The target is an acetyltransferase (GNAT) family protein from Actinomadura madurae.

Target sequence: MSPASPHFCFVADADGGPVGFVTGMVGPIGLFENRAGRIEDLFVLPAHRRRGLATELVDAAVAELGRRGVVVYNVEVPHDWRAGLAFWRRRRHWKQDAVVFSRYD

Starting nanobody binder, numbered sequentially along the chain: QVQLQESGGGLVQPGGSLRLSCAASGTSIKDHKMGWYRQAPGKERELVASIFGYNTKIYAESVEGRFTISRDNVKNTLYLQMNSLKPEDTAMYYCRDGYYDSWGQGTQVTVSS

Predicted starting complex, target first:
């Protein structure tokens, strides 16, 4: 059974304070088992970007998802968020796989 | 060959502090991604803190603000300062050199209440 909390969070600290974080979770995606992982939030303060922090946060999240036994790793990136798309497109192990349609009421 | 030896574990009351050390030999650790992991009985080993680059640190949220990872490049030693300890911090703590994927043998931390 998955841990009581399916969520995780890692914090990047530079110069004595938090400057970024990543969150994620394990949960049901698709037809089979609760063995899918998702990175939900990834944030680094603007002044600390382009120093490899986002990469290290993603590495920690991927390692944690692996520790939890996931078989698929997902992230959803807003289609109009150019910086986020650029970041994820540079990552060789990640492929753009699907489109999400949303309805707001 | 890379060898890592942890020390500084022990029995401590809730709210107490410990400082773990990981002495490295066979390589300089100054440019390596280094980390502390812990394993409680019956659980998988989990990341507690890592340090990489110049002075960038990643913490599990559960220890952020209470634990501090650091290294001394002169002594070739990685540290974990553990403050405000809680019973749920009880675990075997391991040092890892991410460059070589090398592990120490661990040091036990027990927070009794």
């Amino acid at each position: 059974m998955s841990p009581a909390s399916p969520h995780f969070c890692f914090v990047a600290d530079a110069d004595g304070g938090p400057v970024g974080f990543v969150t994620g979770m394990v949960g049901p995606i698709g037809l089979f088992e609760n063995r899918a992982g998702r990175i939900e939030d990834l944030f680094v303060l603007p002044a600390h970007r382009r120093r490899g922090l986002a990469t290290e946060l993603v590495d920690a999240a991927v390692a944690e998802l692996g520790r939890r036994g996931v078989v698929v790793y997902n992230v959803e990136v807003p289609h109009d968020w150019r910086a986020g798309l650029a970041f994820w497109r540079r990552r060789r192990h990640w492929k753009q796989d699907a489109v999400v349609f949303s309805r707001y009421d | 060959q890379v060898q890592l030896q942890e020390s500084g574990g022990g029995l401590v009351q809730p709210g107490g502090s410990l400082r773990l050390s990981c002495a490295a030999s066979g390589t300089s650790i100054k440019d390596h991604k280094m980390g502390w992991y812990r394993q409680a009985p019956g659980k998988e080993r989990e990341l507690v803190a890592s340090i990489f680059g110049y002075n960038t640190k990643i913490y599990a949220e559960s220890v952020e603000g209470r634990f501090t990872i650091s290294r001394d490049n002169v002594k070739n030693t990685l540290y974990l300062q553990m403050n405000s300890l809680k019973p749920e911090d009880t675990a075997m703590y391991y040092c890892r050199d991410g460059y070589y994927d090398s592990w120490g043998q661990g040091t036990q931390v027990t927070v009794s209440s």

All structures are computed, and every effect on binding is predicted from them rather than measured.

## Variant 1

The substitutions F52L, T56Y and R96N are together predicted to strengthen binding. In the binder's CDR2, T56 touches only target L53, whereas Y56 also reaches target A14, V19, H48 and R51 and hydrogen-bonds to H48. Binder L52 keeps the phenylalanine's contact with target E56 but gives up target L53, and position 96 in CDR3 has no stable contact before or after. The tyrosine's wider reach is the likeliest source of the gain, although it is not tested alone here. This variant becomes the baseline.

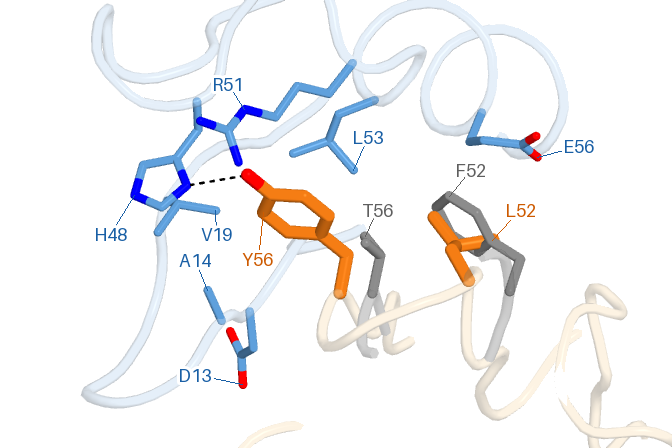
Binder T56Y and F52L, with old side chains gray and new ones orange, beside target A14, V19, H48, R51, L53 and E56 in blue. The close-ups each come from a single predicted structure, whose polar contacts are dashed; the discussion ignores those that don't recur across predictions.

## Variant 2

With L52I, Y56W and Y59F, predicted affinity decreases. Binder W56 lies against target R51, G52 and L53 but loses A14, V19 and H48, suggesting that the larger ring fits the tyrosine's site poorly. Binder I52 and F59 preserve the earlier contacts, while a salt bridge from binder framework E46 to target R67 disappears. The baseline is unchanged.

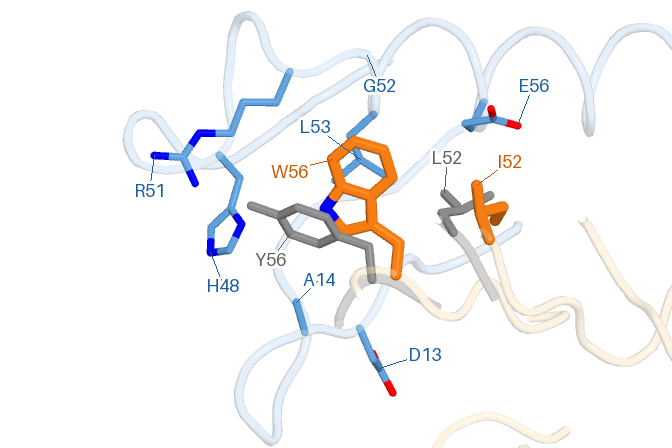
Binder Y56W and L52I with target A14, H48, R51, G52, L53 and E56.

## Variant 3

Combining N55V, Y56F and K57Y gives a large predicted loss. In the baseline's CDR2, N55 only grazes target D13 to D15, Y56 hydrogen-bonds to target H48, and K57 pairs its backbone with target D13. The variant cannot be placed reliably on the target, so its contacts are unknown. Removing the Y56 hydroxyl may contribute, and none of the substitutions is kept.

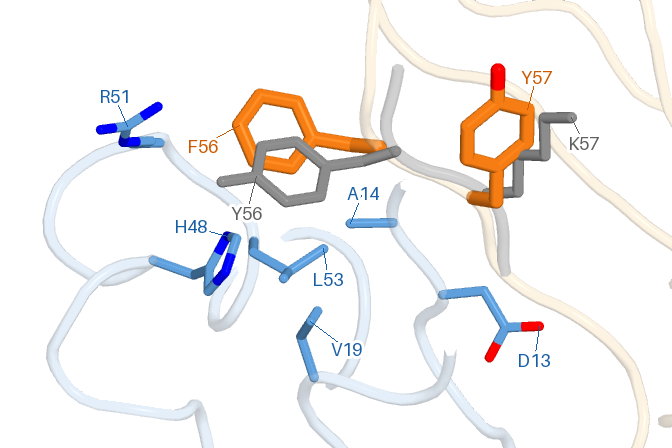
Binder Y56F and K57Y, overlaid on the baseline pose, with target D13, A14, H48, R51 and L53.

## Variant 4

The variant carrying Y56M, K57R and I58L is expected to be a much weaker binder. Binder M56 retains target A14, H48 and L53 but loses V19, R51 and the hydrogen bond. Binder L58 stays on target F10, A12 and L57 while leaving E56, and binder R57 keeps the backbone bond to target D13. A flexible methionine probably replaces the flat ring poorly, though I58L may share the cost. The baseline stands.

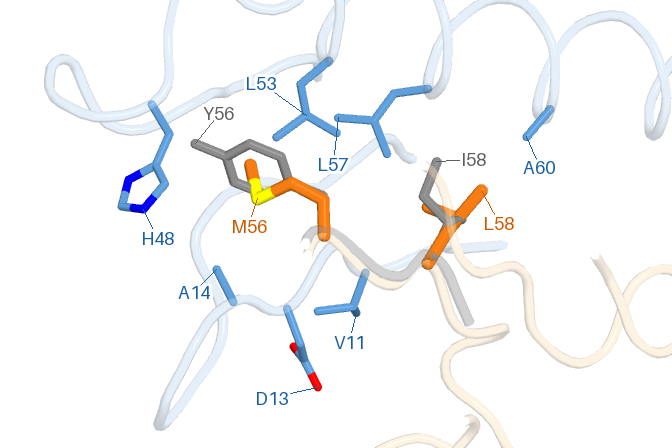
Binder Y56M and I58L with target A14, H48, L53, L57 and A60.

## Variant 5

N55E, K57L and I58N are predicted to weaken binding greatly, and they are not retained. No dependable binding geometry emerges for this variant. In the baseline, binder I58 rests against target F10, A12, E56 and L57, a mostly nonpolar patch that would plausibly disfavor asparagine. Binder E55 could also bring a negative charge near target D13 and D15, but neither explanation is tested separately.

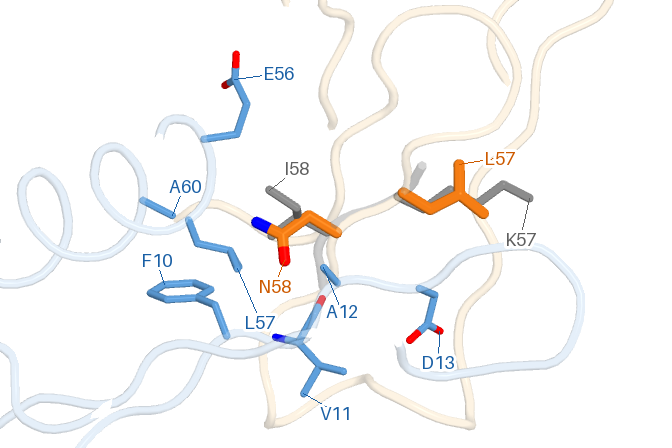
Binder I58N and K57L, superimposed on the baseline pose, with target F10, A12, D13, E56 and L57.

## Variant 6

G53S alone produces a predicted gain. Neither glycine nor serine at this CDR2 position makes a lasting contact with the target, but the neighboring binder Y54 now meets target R51. Serine allows fewer backbone conformations than glycine, so it may help by shaping the loop. S53 joins the baseline.

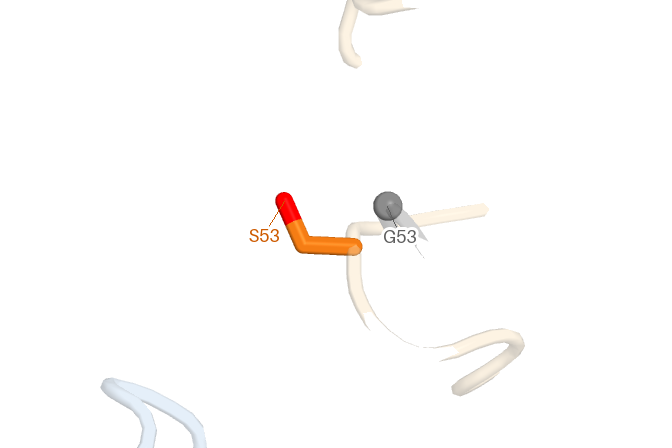
Binder G53S, with no target residue near enough to be drawn.

## Variant 7

Under K33H, Y54V and Y56F, predicted affinity decreases sharply. The baseline has a salt bridge from K33 in CDR1 to target E56, a contact from binder Y54 to target R51, and hydrogen bonds from binder Y56 to target H48 and R51. A mostly neutral histidine, a short valine and a ring without a hydroxyl could each undermine these interactions, but the variant's placement is too uncertain to tell. The baseline is retained.

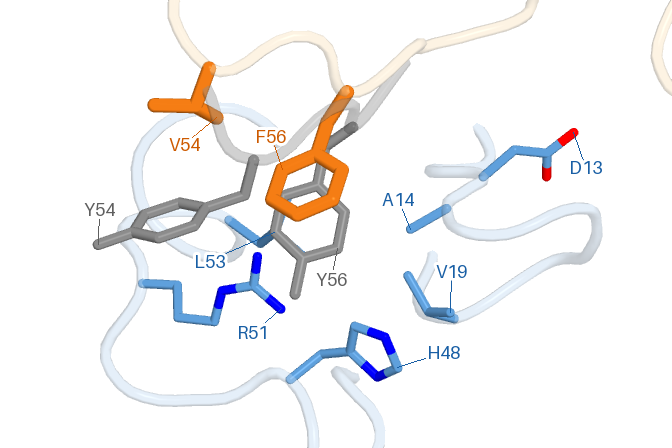
Binder Y56F and Y54V with target A14, V19, H48, R51 and L53.

## Variant 8

I58M leaves predicted affinity essentially unchanged. Binder M58 keeps target F10 and L57, and exchanges target A12 and E56 for A60. This patch, where a target strand meets a helix, appears to accept more than one hydrophobic shape. The baseline keeps I58.

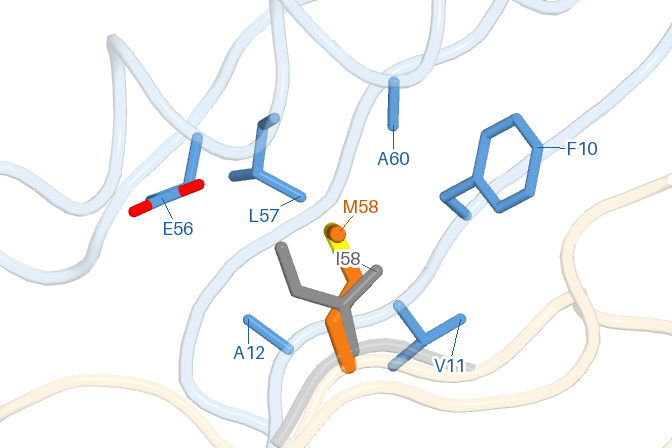
Binder I58M with target F10, A12, E56, L57 and A60.

## Variant 9

The pair N55R and Y56R brings a large predicted loss. Binder R55 turns a hydrogen bond with target D15 into a salt bridge, and binder K33 gains another with target D59. However, binder R56 retains only target L53, and binder Y54 leaves target R51. The new charge pairs apparently cannot compensate for vacating the tyrosine's site, and the variant is dropped.

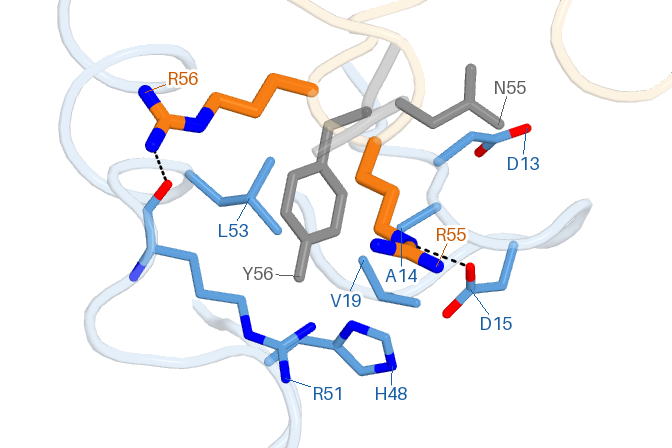
Binder Y56R and N55R with target A14, D15, V19, H48, R51 and L53.

## Variant 10

With Y54R and Y59L, the design is expected to bind about as well as the baseline, which stays in place. Binder R54 loses the tyrosine's contact with target R51 and forms no persistent replacement. Binder L59 preserves both the backbone hydrogen bond to target V11 and the contact with target D13. That bond needs no particular side chain, which may explain the tolerance.

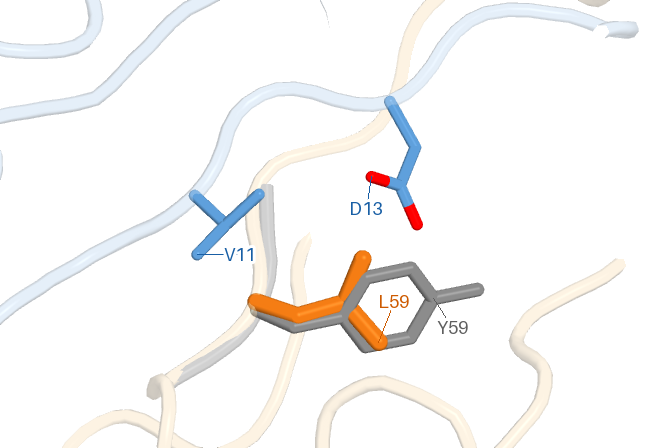
Binder Y59L with target V11 and D13.

## Variant 11

Y56L with K57N is predicted to weaken binding substantially. Binder L56 touches only target A14 and makes none of the tyrosine's hydrogen bonds, while binder N57 maintains the backbone pairing with target D13. Elsewhere, binder Y54 loses target R51, and binder R45 gains a backbone hydrogen bond to target R67. The reduced contact at position 56 is the more likely cause, and neither substitution is carried forward.

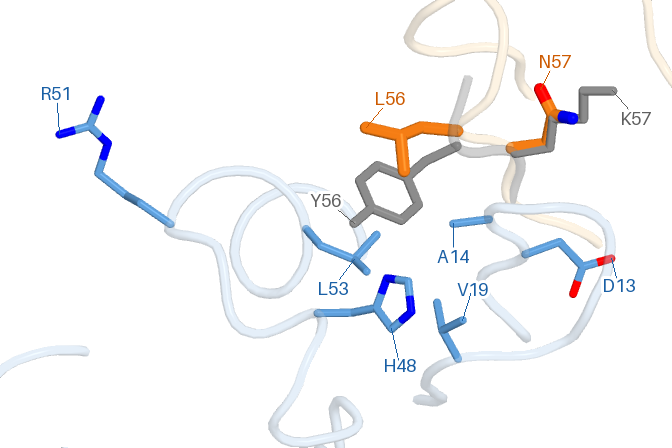
Binder Y56L and K57N with target D13, A14, V19, H48, R51 and L53.

## Variant 12

L52W, I58L and Y59N together yield a large predicted loss. Binder W52 adds target L53, binder L58 trades target A12 and E56 for A60, and binder N59 keeps its backbone bond while hydrogen-bonding to target D13. Binder E64 loses contact with that aspartate. These changes do not readily explain the loss, since I58M makes the same trade without penalty. The baseline remains.

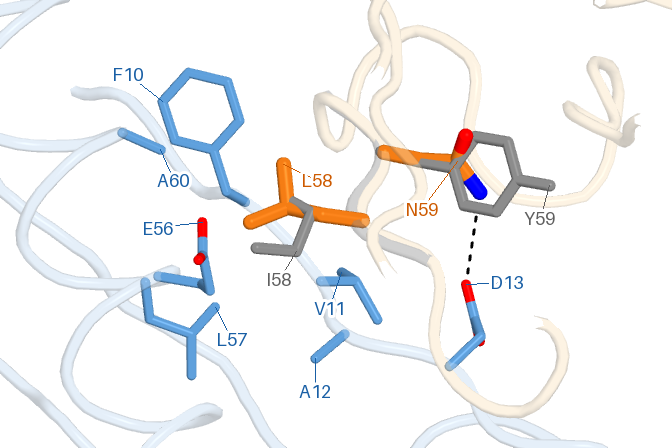
Binder I58L and Y59N with target F10, V11, A12, D13, L57 and A60.

## Variant 13

The design with D31Y, L52F and Y54N is expected to be a far weaker binder and is set aside. Position 31 in CDR1 still has no stable target contact, and binder F52 touches target E56 as leucine does. Binder N54 replaces packing against target R51 with a hydrogen bond to its backbone. The binder also shifts on the target, and its E64 loses target D13. The shift may matter, but it cannot be assigned to one substitution.

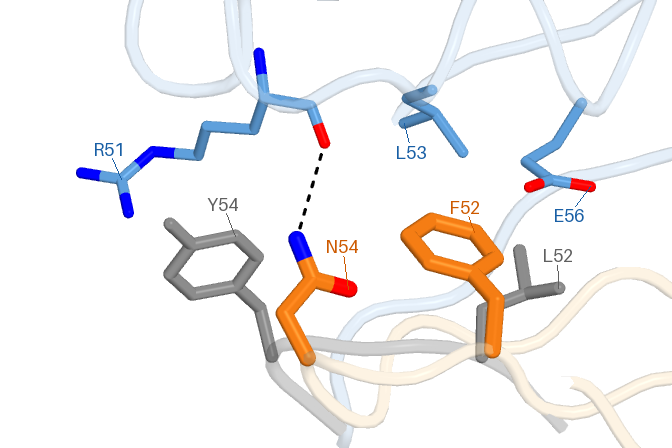
Binder L52F and Y54N with target R51, L53 and E56.

## Variant 14

With Y56I alone, predicted affinity decreases greatly. Binder I56 contacts target A12 and L53 but loses A14, V19, H48 and R51, along with the hydrogen bonds. This single substitution isolates the importance of position 56 and suggests that hydrophobicity is insufficient without the tyrosine's reach and polar tip. Y56 stays in the baseline.

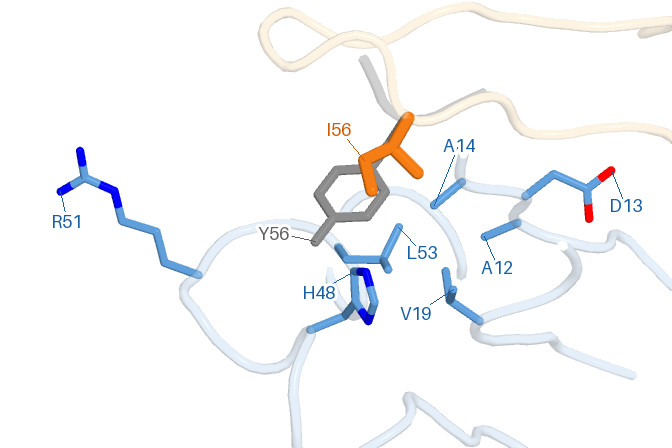
Binder Y56I with target A12, A14, V19, H48, R51 and L53.

## Variant 15

With N55P and Y99R, predicted affinity increases. Binder P55 gives up the asparagine's hydrogen bond to target D15 and rests against target A14. Binder Y54 moves from target R51 to D15, which it both touches and hydrogen-bonds. Proline may hold CDR2 in a favorable turn. Position 99 in CDR3 has no consistent target contact in either form, although a contribution from it cannot be excluded. Both substitutions enter the baseline.

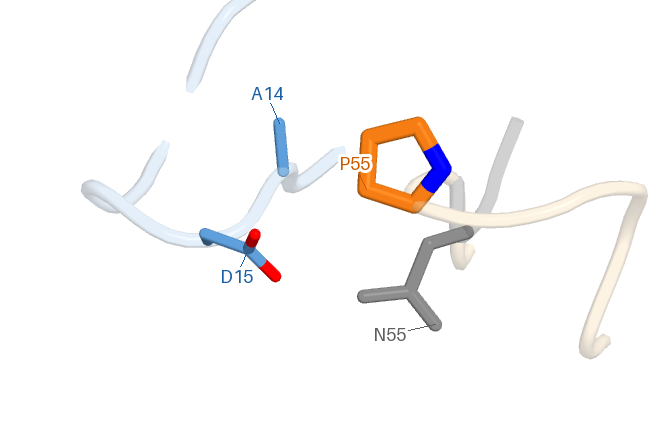
Binder N55P with target A14 and D15.

## Variant 16

Y54F, Y56I and Y59Q are predicted to weaken binding markedly. Binder F54, lacking the hydroxyl, leaves target D15 for L53, and binder I56 again reaches only target A12 and L53. Binder Q59 keeps the backbone pairing and hydrogen-bonds to target D13, while binder E64 withdraws from target V11 and D13. Given its earlier effect alone, Y56I could account for much of the loss. The baseline is unchanged.

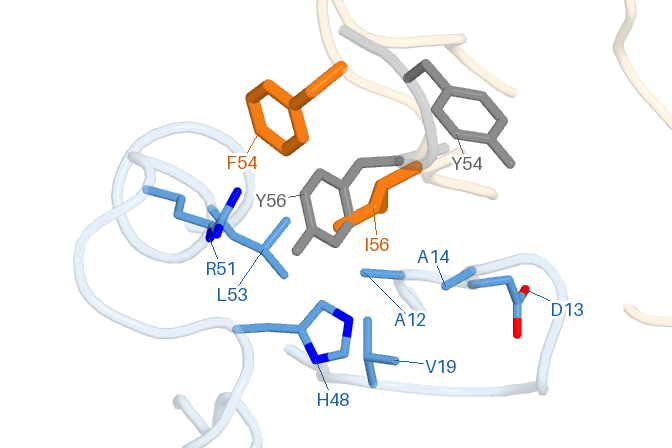
Binder Y56I and Y54F with target A12, A14, V19, H48, R51 and L53.

## Variant 17

L52Q and Y56F result in a large predicted loss and are not adopted. Binder F56 touches the same target residues as tyrosine but cannot hydrogen-bond to target H48. Binder Q52 still meets target E56, while binder Y54 loses its hold on target D15. The result points to a role for the Y56 hydroxyl, although the polar substitution at position 52 may also be costly.

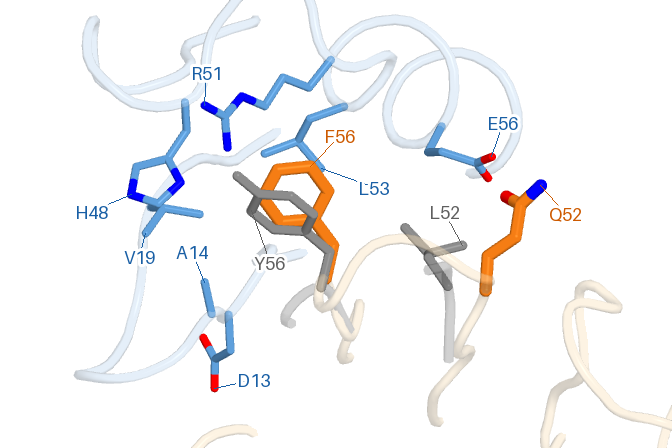
Binder Y56F and L52Q with target A14, V19, H48, R51, L53 and E56.

## Variant 18

The variant with Y54F and Y56R is expected to be a much weaker binder. Binder R56 lies along target R51 and L53 and hydrogen-bonds to the R51 backbone, but loses target A14, V19 and H48. Binder F54 no longer engages target D15, and binder I58 loses target E56. Arginine again seems a poor replacement for the ring, though its effect is not separated from that of Y54F. The baseline is kept.

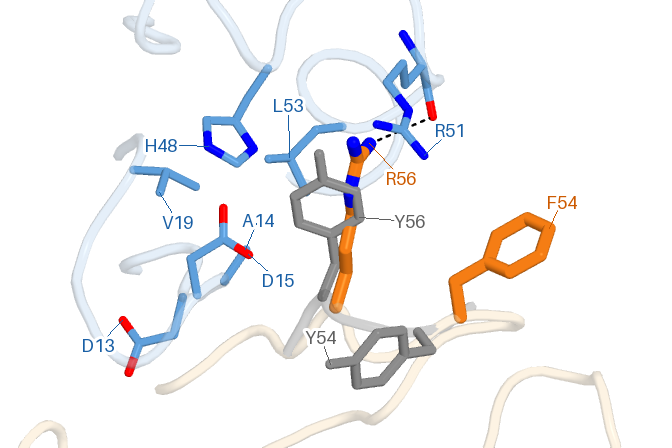
Binder Y56R and Y54F with target A14, D15, V19, H48, R51 and L53.

## Final design and target preferences

The best design is variant 15, which carries F52L, G53S, N55P, T56Y, R96N and Y99R. It is predicted to bind much more strongly than the starting nanobody, and its interface is modeled with confidence.

Final sequence: QVQLQESGGGLVQPGGSLRLSCAASGTSIKDHKMGWYRQAPGKERELVASILSYPYKIYAESVEGRFTISRDNVKNTLYLQMNSLKPEDTAMYYCNDGRYDSWGQGTQVTVSS

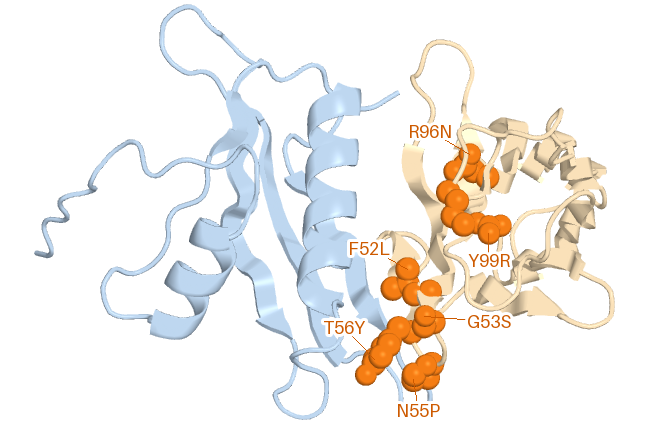
The whole final complex, with the target pale blue, the binder pale orange and side chains that differ from the start as orange spheres.

The predictions favor an interface built on CDR2 and the adjoining framework. The backbones of binder K57, Y59 and E61 pair with the target strand at D13, V11 and C9. Beside them, binder position 58 suits a hydrophobic isoleucine or methionine against target F10 and L57, with binder L47 and A60 also covering F10. Salt bridges link binder K33 to target E56 and binder E46 to target R67, although neither is tested alone.

The clearest preference is for tyrosine at binder position 56, where it sits among target A14, V19, H48, R51 and L53 and hydrogen-bonds to H48. Nearby in the binder, the predictions favor serine at 53 and, alongside R99, proline at 55, possibly for their effect on loop shape. Binder L52 against target E56 and binder Y54 against target D15 complete the loop, although positions 54 and 59 accept arginine and leucine together in an earlier baseline.

The main change to avoid is replacing binder Y56: every variant that does so has lower predicted affinity, whether the replacement is aromatic, aliphatic or charged. A polar residue at position 58 and replacements for L52 also appear unfavorable, but only on the evidence of combined substitutions.